The target is a TonB-like protein from Flavobacterium, possibly a single domain of it. The binding site spans a helical stretch and a neighbouring set of strands ending in a loop.

Target sequence: MKKLIFFILLFSVTFGQNKKEVTKEEKIYNQNELDETAHYIDGKDLLYAKIYRNYKNPTALEKNDITRCSIAISFTIEKNGKISNLKSIRDCGLGSGEEAIRVLKSIKGWKPGRIKNKAVRSSYIISIHLRNLE

The starting design is a 64-residue minibinder: MKFKIVSEEEFKEILKELAKKDPEKAEKYYELFEEIKREAPNGDDPVVIQFENGLQFVVRREND

Folding the sequences together gives this model.
């Protein structure tokens, strides 16, 4: 009983050590550090068209007569092309940042950045500029 | 909502044509375009300008 438990704990520690090494947070690179930048598979023009087509102005912005709002969302593009760590680094409140995050979460087709032909984690920033002329 | 992808040069030509009919509005769109360029986190990010008729221009940041 004790020897079996001890043996299992030793195996768990060994596998845990490997998992900890694998689960150690890997560096998140800036785009300017990459040999190949992270990108949306269909290019920036279609990416931005998709973002703006799907962004729904929160009614609270209109109710408060906010005619200009610049939103910046930071997120991580993972080695497998999934995105994570989405956060608003600039918005106007009233749901403006949350709506941007919702839209970005719905977008698939990201390609990771690369250093020496190896996929790496990288930070990406998207800006949305809401402007109403009247 | 409709959109058009245009070059920066094409967008400036669109504004020149608008200026023949409504120079104040053309100037406002040009100022807005330049403002967004200054705020963009990457120099090659497209600039999206929405006109009052709901047409969106996705303006490519070309020329380096």
């Amino acid at each position: 009983m004790k020897k079996l438990i001890f043996f299992i704990l030793l195996f768990s520690v060994t596998f845990g050590q490997n998992k900890k090494e694998v689960t150690k947070e890997e560096k998140i690179y800036n785009q300017n550090e990459l040999d190949e930048t992270a990108h949306y598979i269909d290019g920036k023009d279609l990416l931005y068209a998709k973002i703006y087509r799907n962004y729904k102005n929160p009614t609270a912005l209109e109710k408060n007569d906010i005619t200009r709002c610049s939103i910046a969302i930071s997120f991580t593009i993972e080695k497998n092309g999934k995105i994570s760590n989405l956060k608003s680094i600039r918005d106007c409140g009233l749901g403006s940042g949350e709506e941007a995050i919702r839209v970005l979460k719905s977008i698939k087709g990201w390609k990771p950045g690369r250093i020496k032909n190896k996929a790496v984690r990288s930070s990406y920033i998207i800006s949305i500029h809401l402007r109403n002329l009247e | 909502m409709k959109f058009k992808i245009v070059s920066e040069e094409e967008f400036k030509e669109i504004l020149k044509e608008l200026a023949k009919k409504d120079p104040e509005k053309a100037e406002k769109y040009y100022e807005l375009f330049e403002e967004i360029k200054r705020e963009a986190p990457n120099g090659d990010d497209p600039v999206v300008i929405q006109f009052e008729n709901g047409l969106q221009f996705v303006v490519r940041r070309e020329n380096d």

The target's helical stretch presents Lys44, Asp45, Leu46, Tyr48, Ala49, Tyr52 and Arg53. Its strands present Arg68, Ser70, Ile125, Ser127, His129 and Arg131, followed by Asn132 and Leu133 in the loop.

Every structure and binding outcome here is computed, not measured. Each variant carries substitutions in the binder and is compared with the baseline, the best design so far.

## Variant 1: two loop positions

What do N42K and D45E do? Binder Asn42 grazes target Lys44 and Ile125, while binder Asp45 forms a salt bridge with target Lys44 and both packs against and hydrogen-bonds to target Tyr48.

Computed binding drops sharply, and no reliable pose emerges. Glutamate may be too long for this spot, or the new lysine may repel target Lys44.

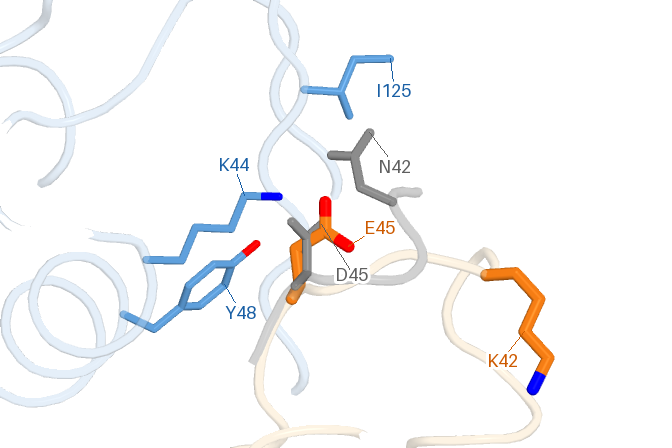
D45E and N42K beside target Lys44, Tyr48 and Ile125, with old side chains gray, new ones orange and target residues blue. Dashes in these pictures mark polar contacts in a single prediction; a bond that most other predictions lack is treated as absent in the text.

## Variant 2: strand and helix

How do F3L and E35I fare? In the binder's first strand, Phe3 rests on target Ala49; in its second helix, Glu35 forms salt bridges with target Arg68 and Arg131.

The pair is predicted to destabilize the complex. Leu3 still meets target Ala49, but Ile35 only brushes target Arg68. Binder Ile5 gains target Leu46, while binder Asp45 loses its hydrogen bond. Losing both salt bridges is a plausible cause.

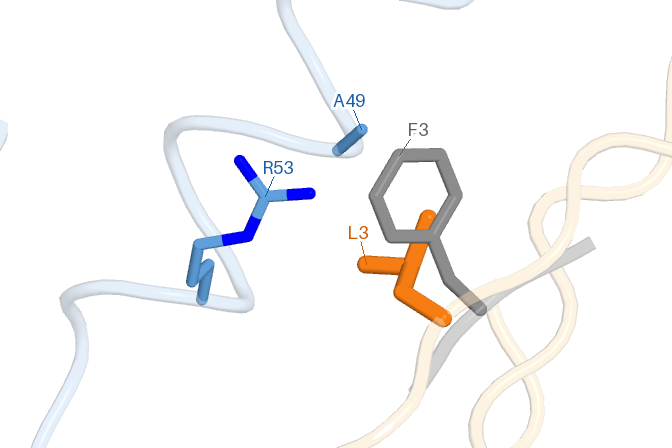
F3L near target Ala49 and Arg53.

## Variant 3: an amide and an arginine

What follows from D45Q and Q56R? Binder Asp45 pairs with target Lys44, and Gln56, in the binder's third strand, lightly touches target Tyr52 and Arg53.

Computed binding falls steeply, leaving no trustworthy pose. Glutamine cannot form a salt bridge, and Arg56 may repel target Arg53.

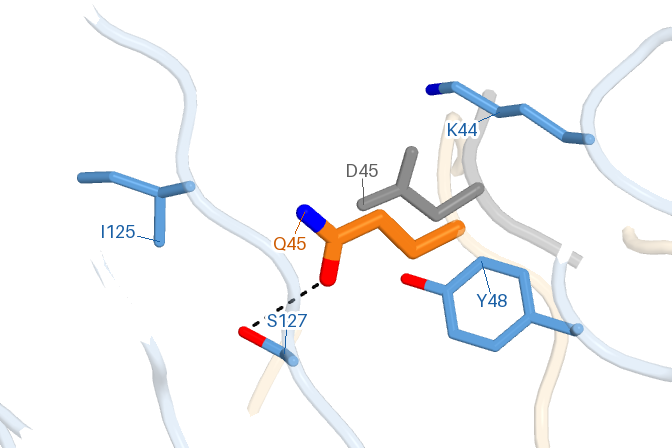
D45Q with target Lys44, Tyr48, Ile125 and Ser127.

## Variant 4: neutralizing two acids

What happens with E35M and D45N? Binder Glu35 pairs with target Arg68 and Arg131, and binder Asp45 with target Lys44.

The variant is predicted to destabilize the complex severely, and its placement is uncertain. Asparagine nearly preserves aspartate's shape, so lost charge at one or both positions is a likely explanation.

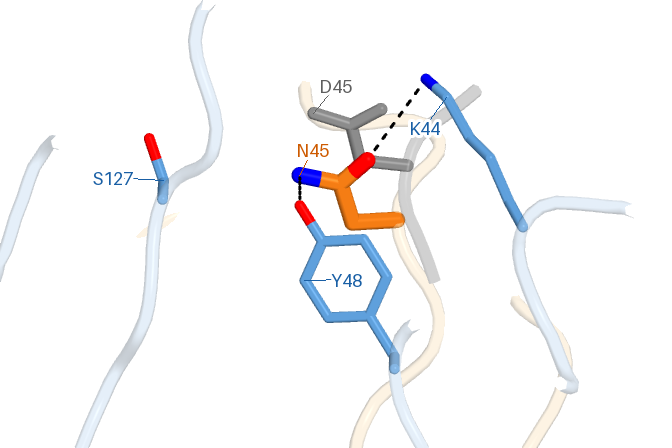
D45N with target Lys44, Tyr48 and Ser127.

## Variant 5: helix and loop

How does the binder respond to Y29F, E35T and D45H? Its helical Tyr29 lies against target Leu133, while the two acids engage target Arg68, Arg131 and Lys44.

Computed binding goes far down, without a dependable pose. Tyr29 loses only a hydroxyl, so removing the acids seems the likelier cause.

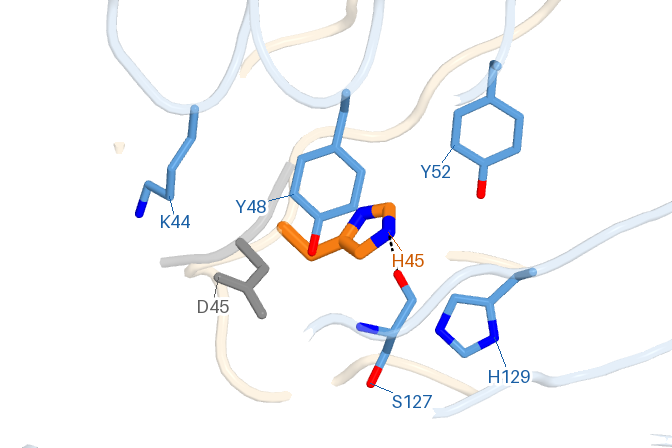
D45H among target Lys44, Tyr48, Tyr52, Ser127 and His129.

## Variant 6: two acids and a proline

What about E35V, P41N and D45F? The binder's acids make the salt bridges just described, and its loop residue Pro41 sits on target Ile125 and Ser127.

A large destabilization is predicted, with no clear docking arrangement. Hydrophobic groups cannot replace the charge pairs, and asparagine probably suits target Ile125 poorly.

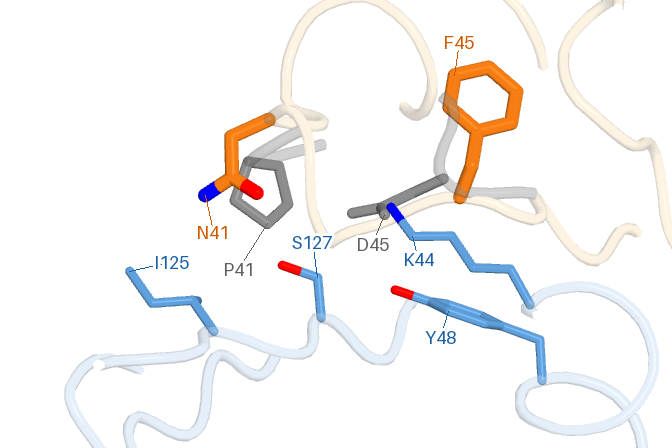
D45F and P41N, overlaid on the baseline's pose, with target Lys44, Tyr48, Ile125 and Ser127.

## Variant 7: two prolines

What is the effect of P41L and P46F? Binder Pro41 contacts target Ile125 and Ser127, and binder Pro46 nestles against target Lys44 and Tyr48.

Computed binding goes down heavily, and the pose is unresolved. Proline restricts the backbone, so the loop may lose its shape; phenylalanine may also crowd the target's helix.

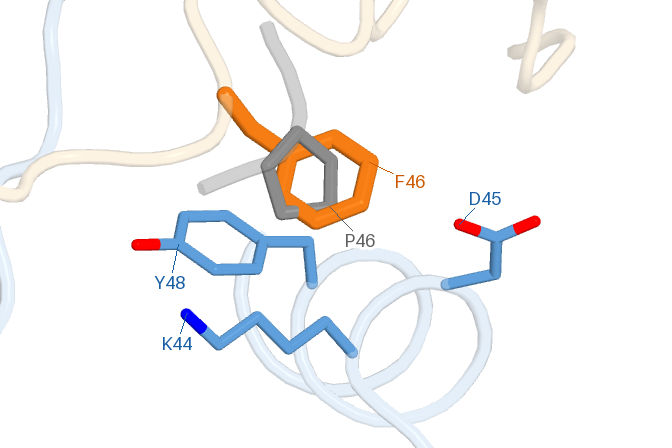
P46F beside target Lys44, Asp45 and Tyr48.

## Variant 8: an arginine and a ring

What do K2R and L32F bring? Binder Lys2, near the N-terminus, makes no lasting target contact, and Leu32, in the second helix, leans on target Arg131.

They are predicted to stabilize the complex greatly, and both enter the baseline. Phe32 reaches target Arg131, Asn132 and Leu133, and binder Lys25, Lys28 and Glu52 now also pack against that leucine. Since Arg2 makes no steady contact, this broader packing plausibly explains the gain, though neither substitution is tested alone.

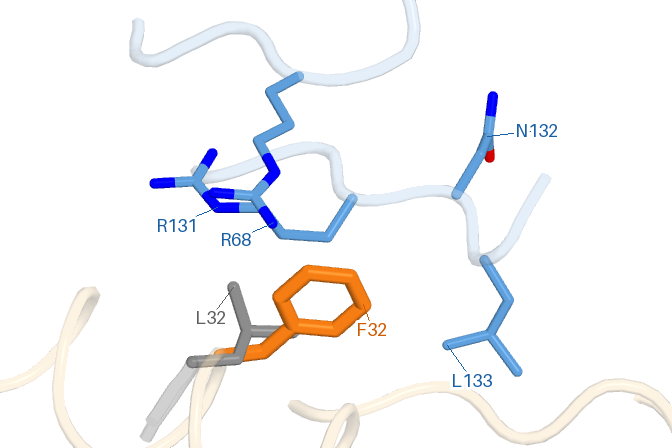
L32F with target Arg68, Arg131, Asn132 and Leu133.

## Variant 9: loop and third strand

How do P41L, L55I and Q56L compare? Binder Pro41 touches target Ile125 and Ser127, binder Leu55 has no consistent partner, and binder Gln56 now packs against target Tyr52.

Computed binding goes up, and all three are carried forward. Leu41 keeps proline's partners, and Ile55 still has none. Leu56 covers target Tyr52 and Arg53, and binder Met1 gains a backbone hydrogen bond to that arginine. Leucine may suit the tyrosine ring and arginine's hydrocarbon stem, but the credit cannot be divided. The tolerance of Leu41 here points to P46F as the problem in variant 7.

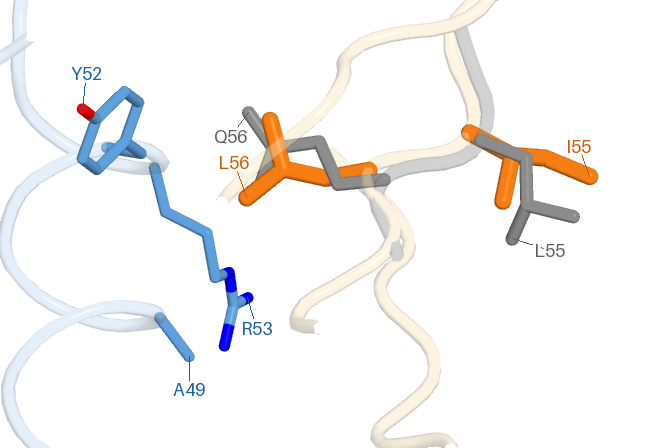
Q56L and L55I near target Ala49, Tyr52 and Arg53.

## Variant 10: helix and second strand

What results from F32M, E35D and V48E? Binder Phe32 spans target Arg131, Asn132 and Leu133, and binder Glu35 bridges target Arg68 and Arg131. Val48, in the binder's second strand, meets target Tyr48 and Tyr52.

Computed binding declines drastically. Met32 misses target Asn132, and Asp35 keeps only target Arg68. Binder Met1 and Phe3 lose target Arg53, and binder Glu39 loses its hydrogen bond to target His129. Glu48 still touches both tyrosines, where burying a charge is probably costly.

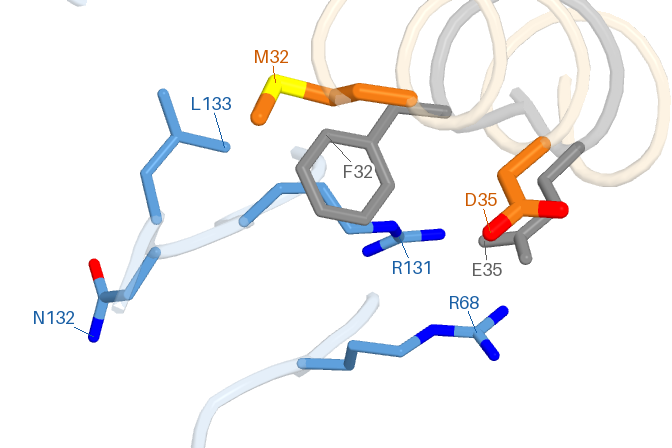
F32M and E35D with target Arg68, Arg131, Asn132 and Leu133.

## Variant 11: adjacent loop residues

What do D45E and P46Y change? Binder Asp45 and Pro46 both contact target Lys44 and Tyr48, the acid through a salt bridge to the lysine.

The pair is predicted to destabilize the complex strongly, and no credible pose remains. The charge is preserved but both side chains grow, suggesting that this loop has little spare room.

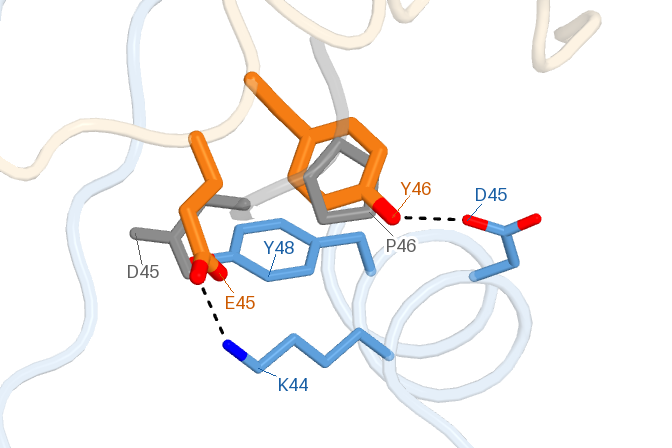
P46Y and D45E beside target Lys44, Asp45 and Tyr48.

## Variant 12: two charged residues

How do E52D and R60H perform? Glu52, in a binder loop, packs against target Leu133, and Arg60, in the third strand, lies against target Asp45.

Computed binding goes down a long way, with the binder's position undetermined. Aspartate may fall short of the leucine, and the shorter, mostly neutral histidine probably complements the target's acid less well.

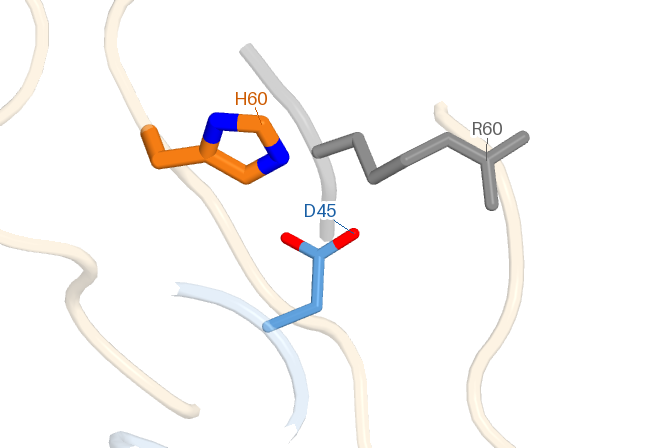
R60H, overlaid on the baseline's pose, near target Asp45.

## Variant 13: neighbouring helical turns

What comes of K28I and F32D? Binder Lys28 touches target Leu133 and sits near the like-charged target Arg68, while binder Phe32 covers target Arg131, Asn132 and Leu133.

The complex is predicted to be much less stable, and no convincing pose is found. Any relief of repulsion may be outweighed by putting a charge into the packing around target Leu133.

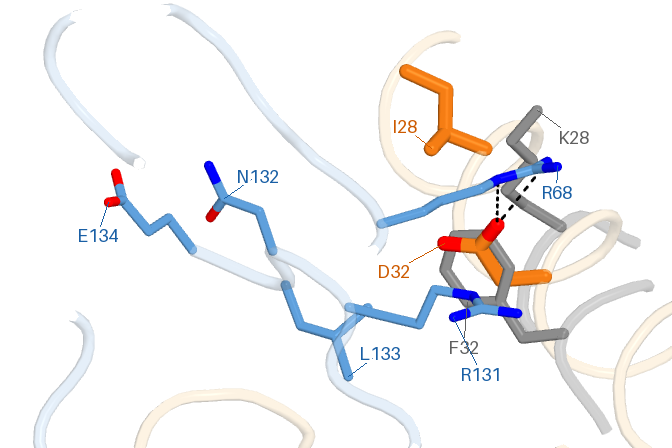
F32D and K28I with target Arg68, Arg131, Asn132, Leu133 and Glu134.

## Variant 14: smaller helical side chains

What happens with F32A and E35D? Binder Phe32 packs along target Arg131, Asn132 and Leu133, and binder Glu35 pairs with target Arg68 and Arg131.

Computed binding is essentially unchanged, so the baseline stays. Ala32 touches only target Leu133, which loses binder Lys25, Lys28 and Glu52. However, Asp35 holds both salt bridges, and binder Glu39 adds one to target Arg68. Charge pairing may offset the lost packing, so the ring appears dispensable here. This also makes V48E the leading suspect in variant 10.

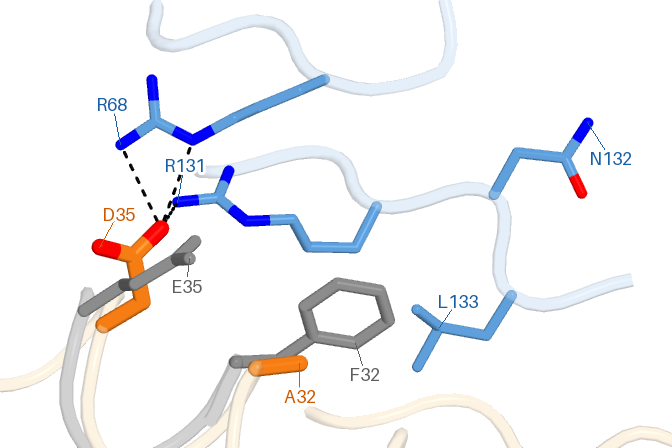
F32A and E35D with target Arg68, Arg131, Asn132 and Leu133.

## Variant 15: a tyrosine and an aspartate

What is the effect of I5Y and F32D? Ile5, in the binder's first strand, contacts target Asp45 and Leu46; binder Phe32 contacts target Arg131, Asn132 and Leu133.

Computed binding goes down. Tyr5 trades target Leu46 for Ala49, and Asp32 forms salt bridges with target Arg68 and Arg131 but leaves Asn132 and Leu133. Binder Met1, Phe3 and Lys25 lose contacts with target Arg53, Leu46 and Leu133, respectively. The new charge pairs apparently cannot repay losses on both sides of the site.

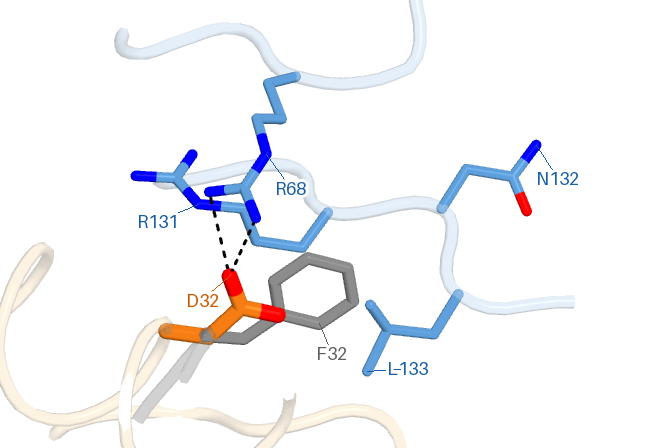
F32D with target Arg68, Arg131, Asn132 and Leu133.

## Variant 16: three larger side chains

How do A40L, P46L and V48R fare? Binder Ala40, in the loop, skims target His129; binder Pro46 meets target Lys44 and Tyr48; and binder Val48 rests on target Tyr48 and Tyr52.

They are predicted to destabilize the complex markedly, leaving the pose in doubt. Added bulk, a loosened loop or a charge against the tyrosines could each contribute.

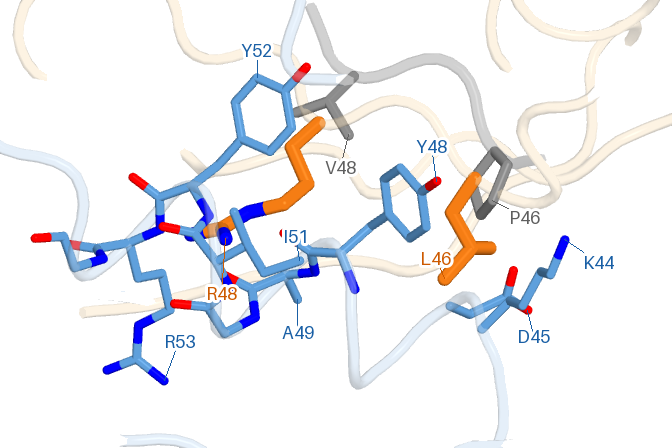
V48R and P46L, overlaid on the baseline's pose, beside target Lys44, Asp45 and the stretch from Tyr48 to Asn54.

## What the target wants

The best design is variant 9, which carries K2R, L32F, P41L, L55I and Q56L. It is predicted to bind far better than the starting design, with a confidently modelled interface.

Final sequence: MRFKIVSEEEFKEILKELAKKDPEKAEKYYEFFEEIKREALNGDDPVVIQFENGILFVVRREND

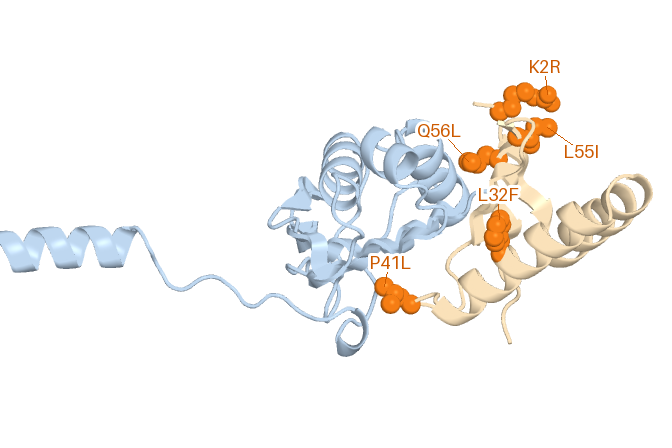
The final complex, with the target pale blue, the binder pale orange and side chains that differ from the start as orange spheres.

Along the target's helix, the predictions favor binder Asp45 and Pro46 against target Lys44 and Tyr48. Every variant replacing either fares far worse, although always alongside other substitutions. They also favor nonpolar Val48 and Leu56 at the target's tyrosines, and keeping binder Phe3, Ile5 and Arg60 over target Asp45, Leu46 and Ala49.

Along the target's strands, they favor an acid at binder position 35, facing target Arg68 and Arg131 and supported by binder Glu39. Leucine or proline at binder position 41 suits target Ile125. Phenylalanine at binder position 32 packs broadly by target Leu133, though alanine is tolerated together with Asp35.

The predictions argue against enlarging binder positions 45 and 46, removing the acids at 35 and 45, or introducing charge at 32 or 48.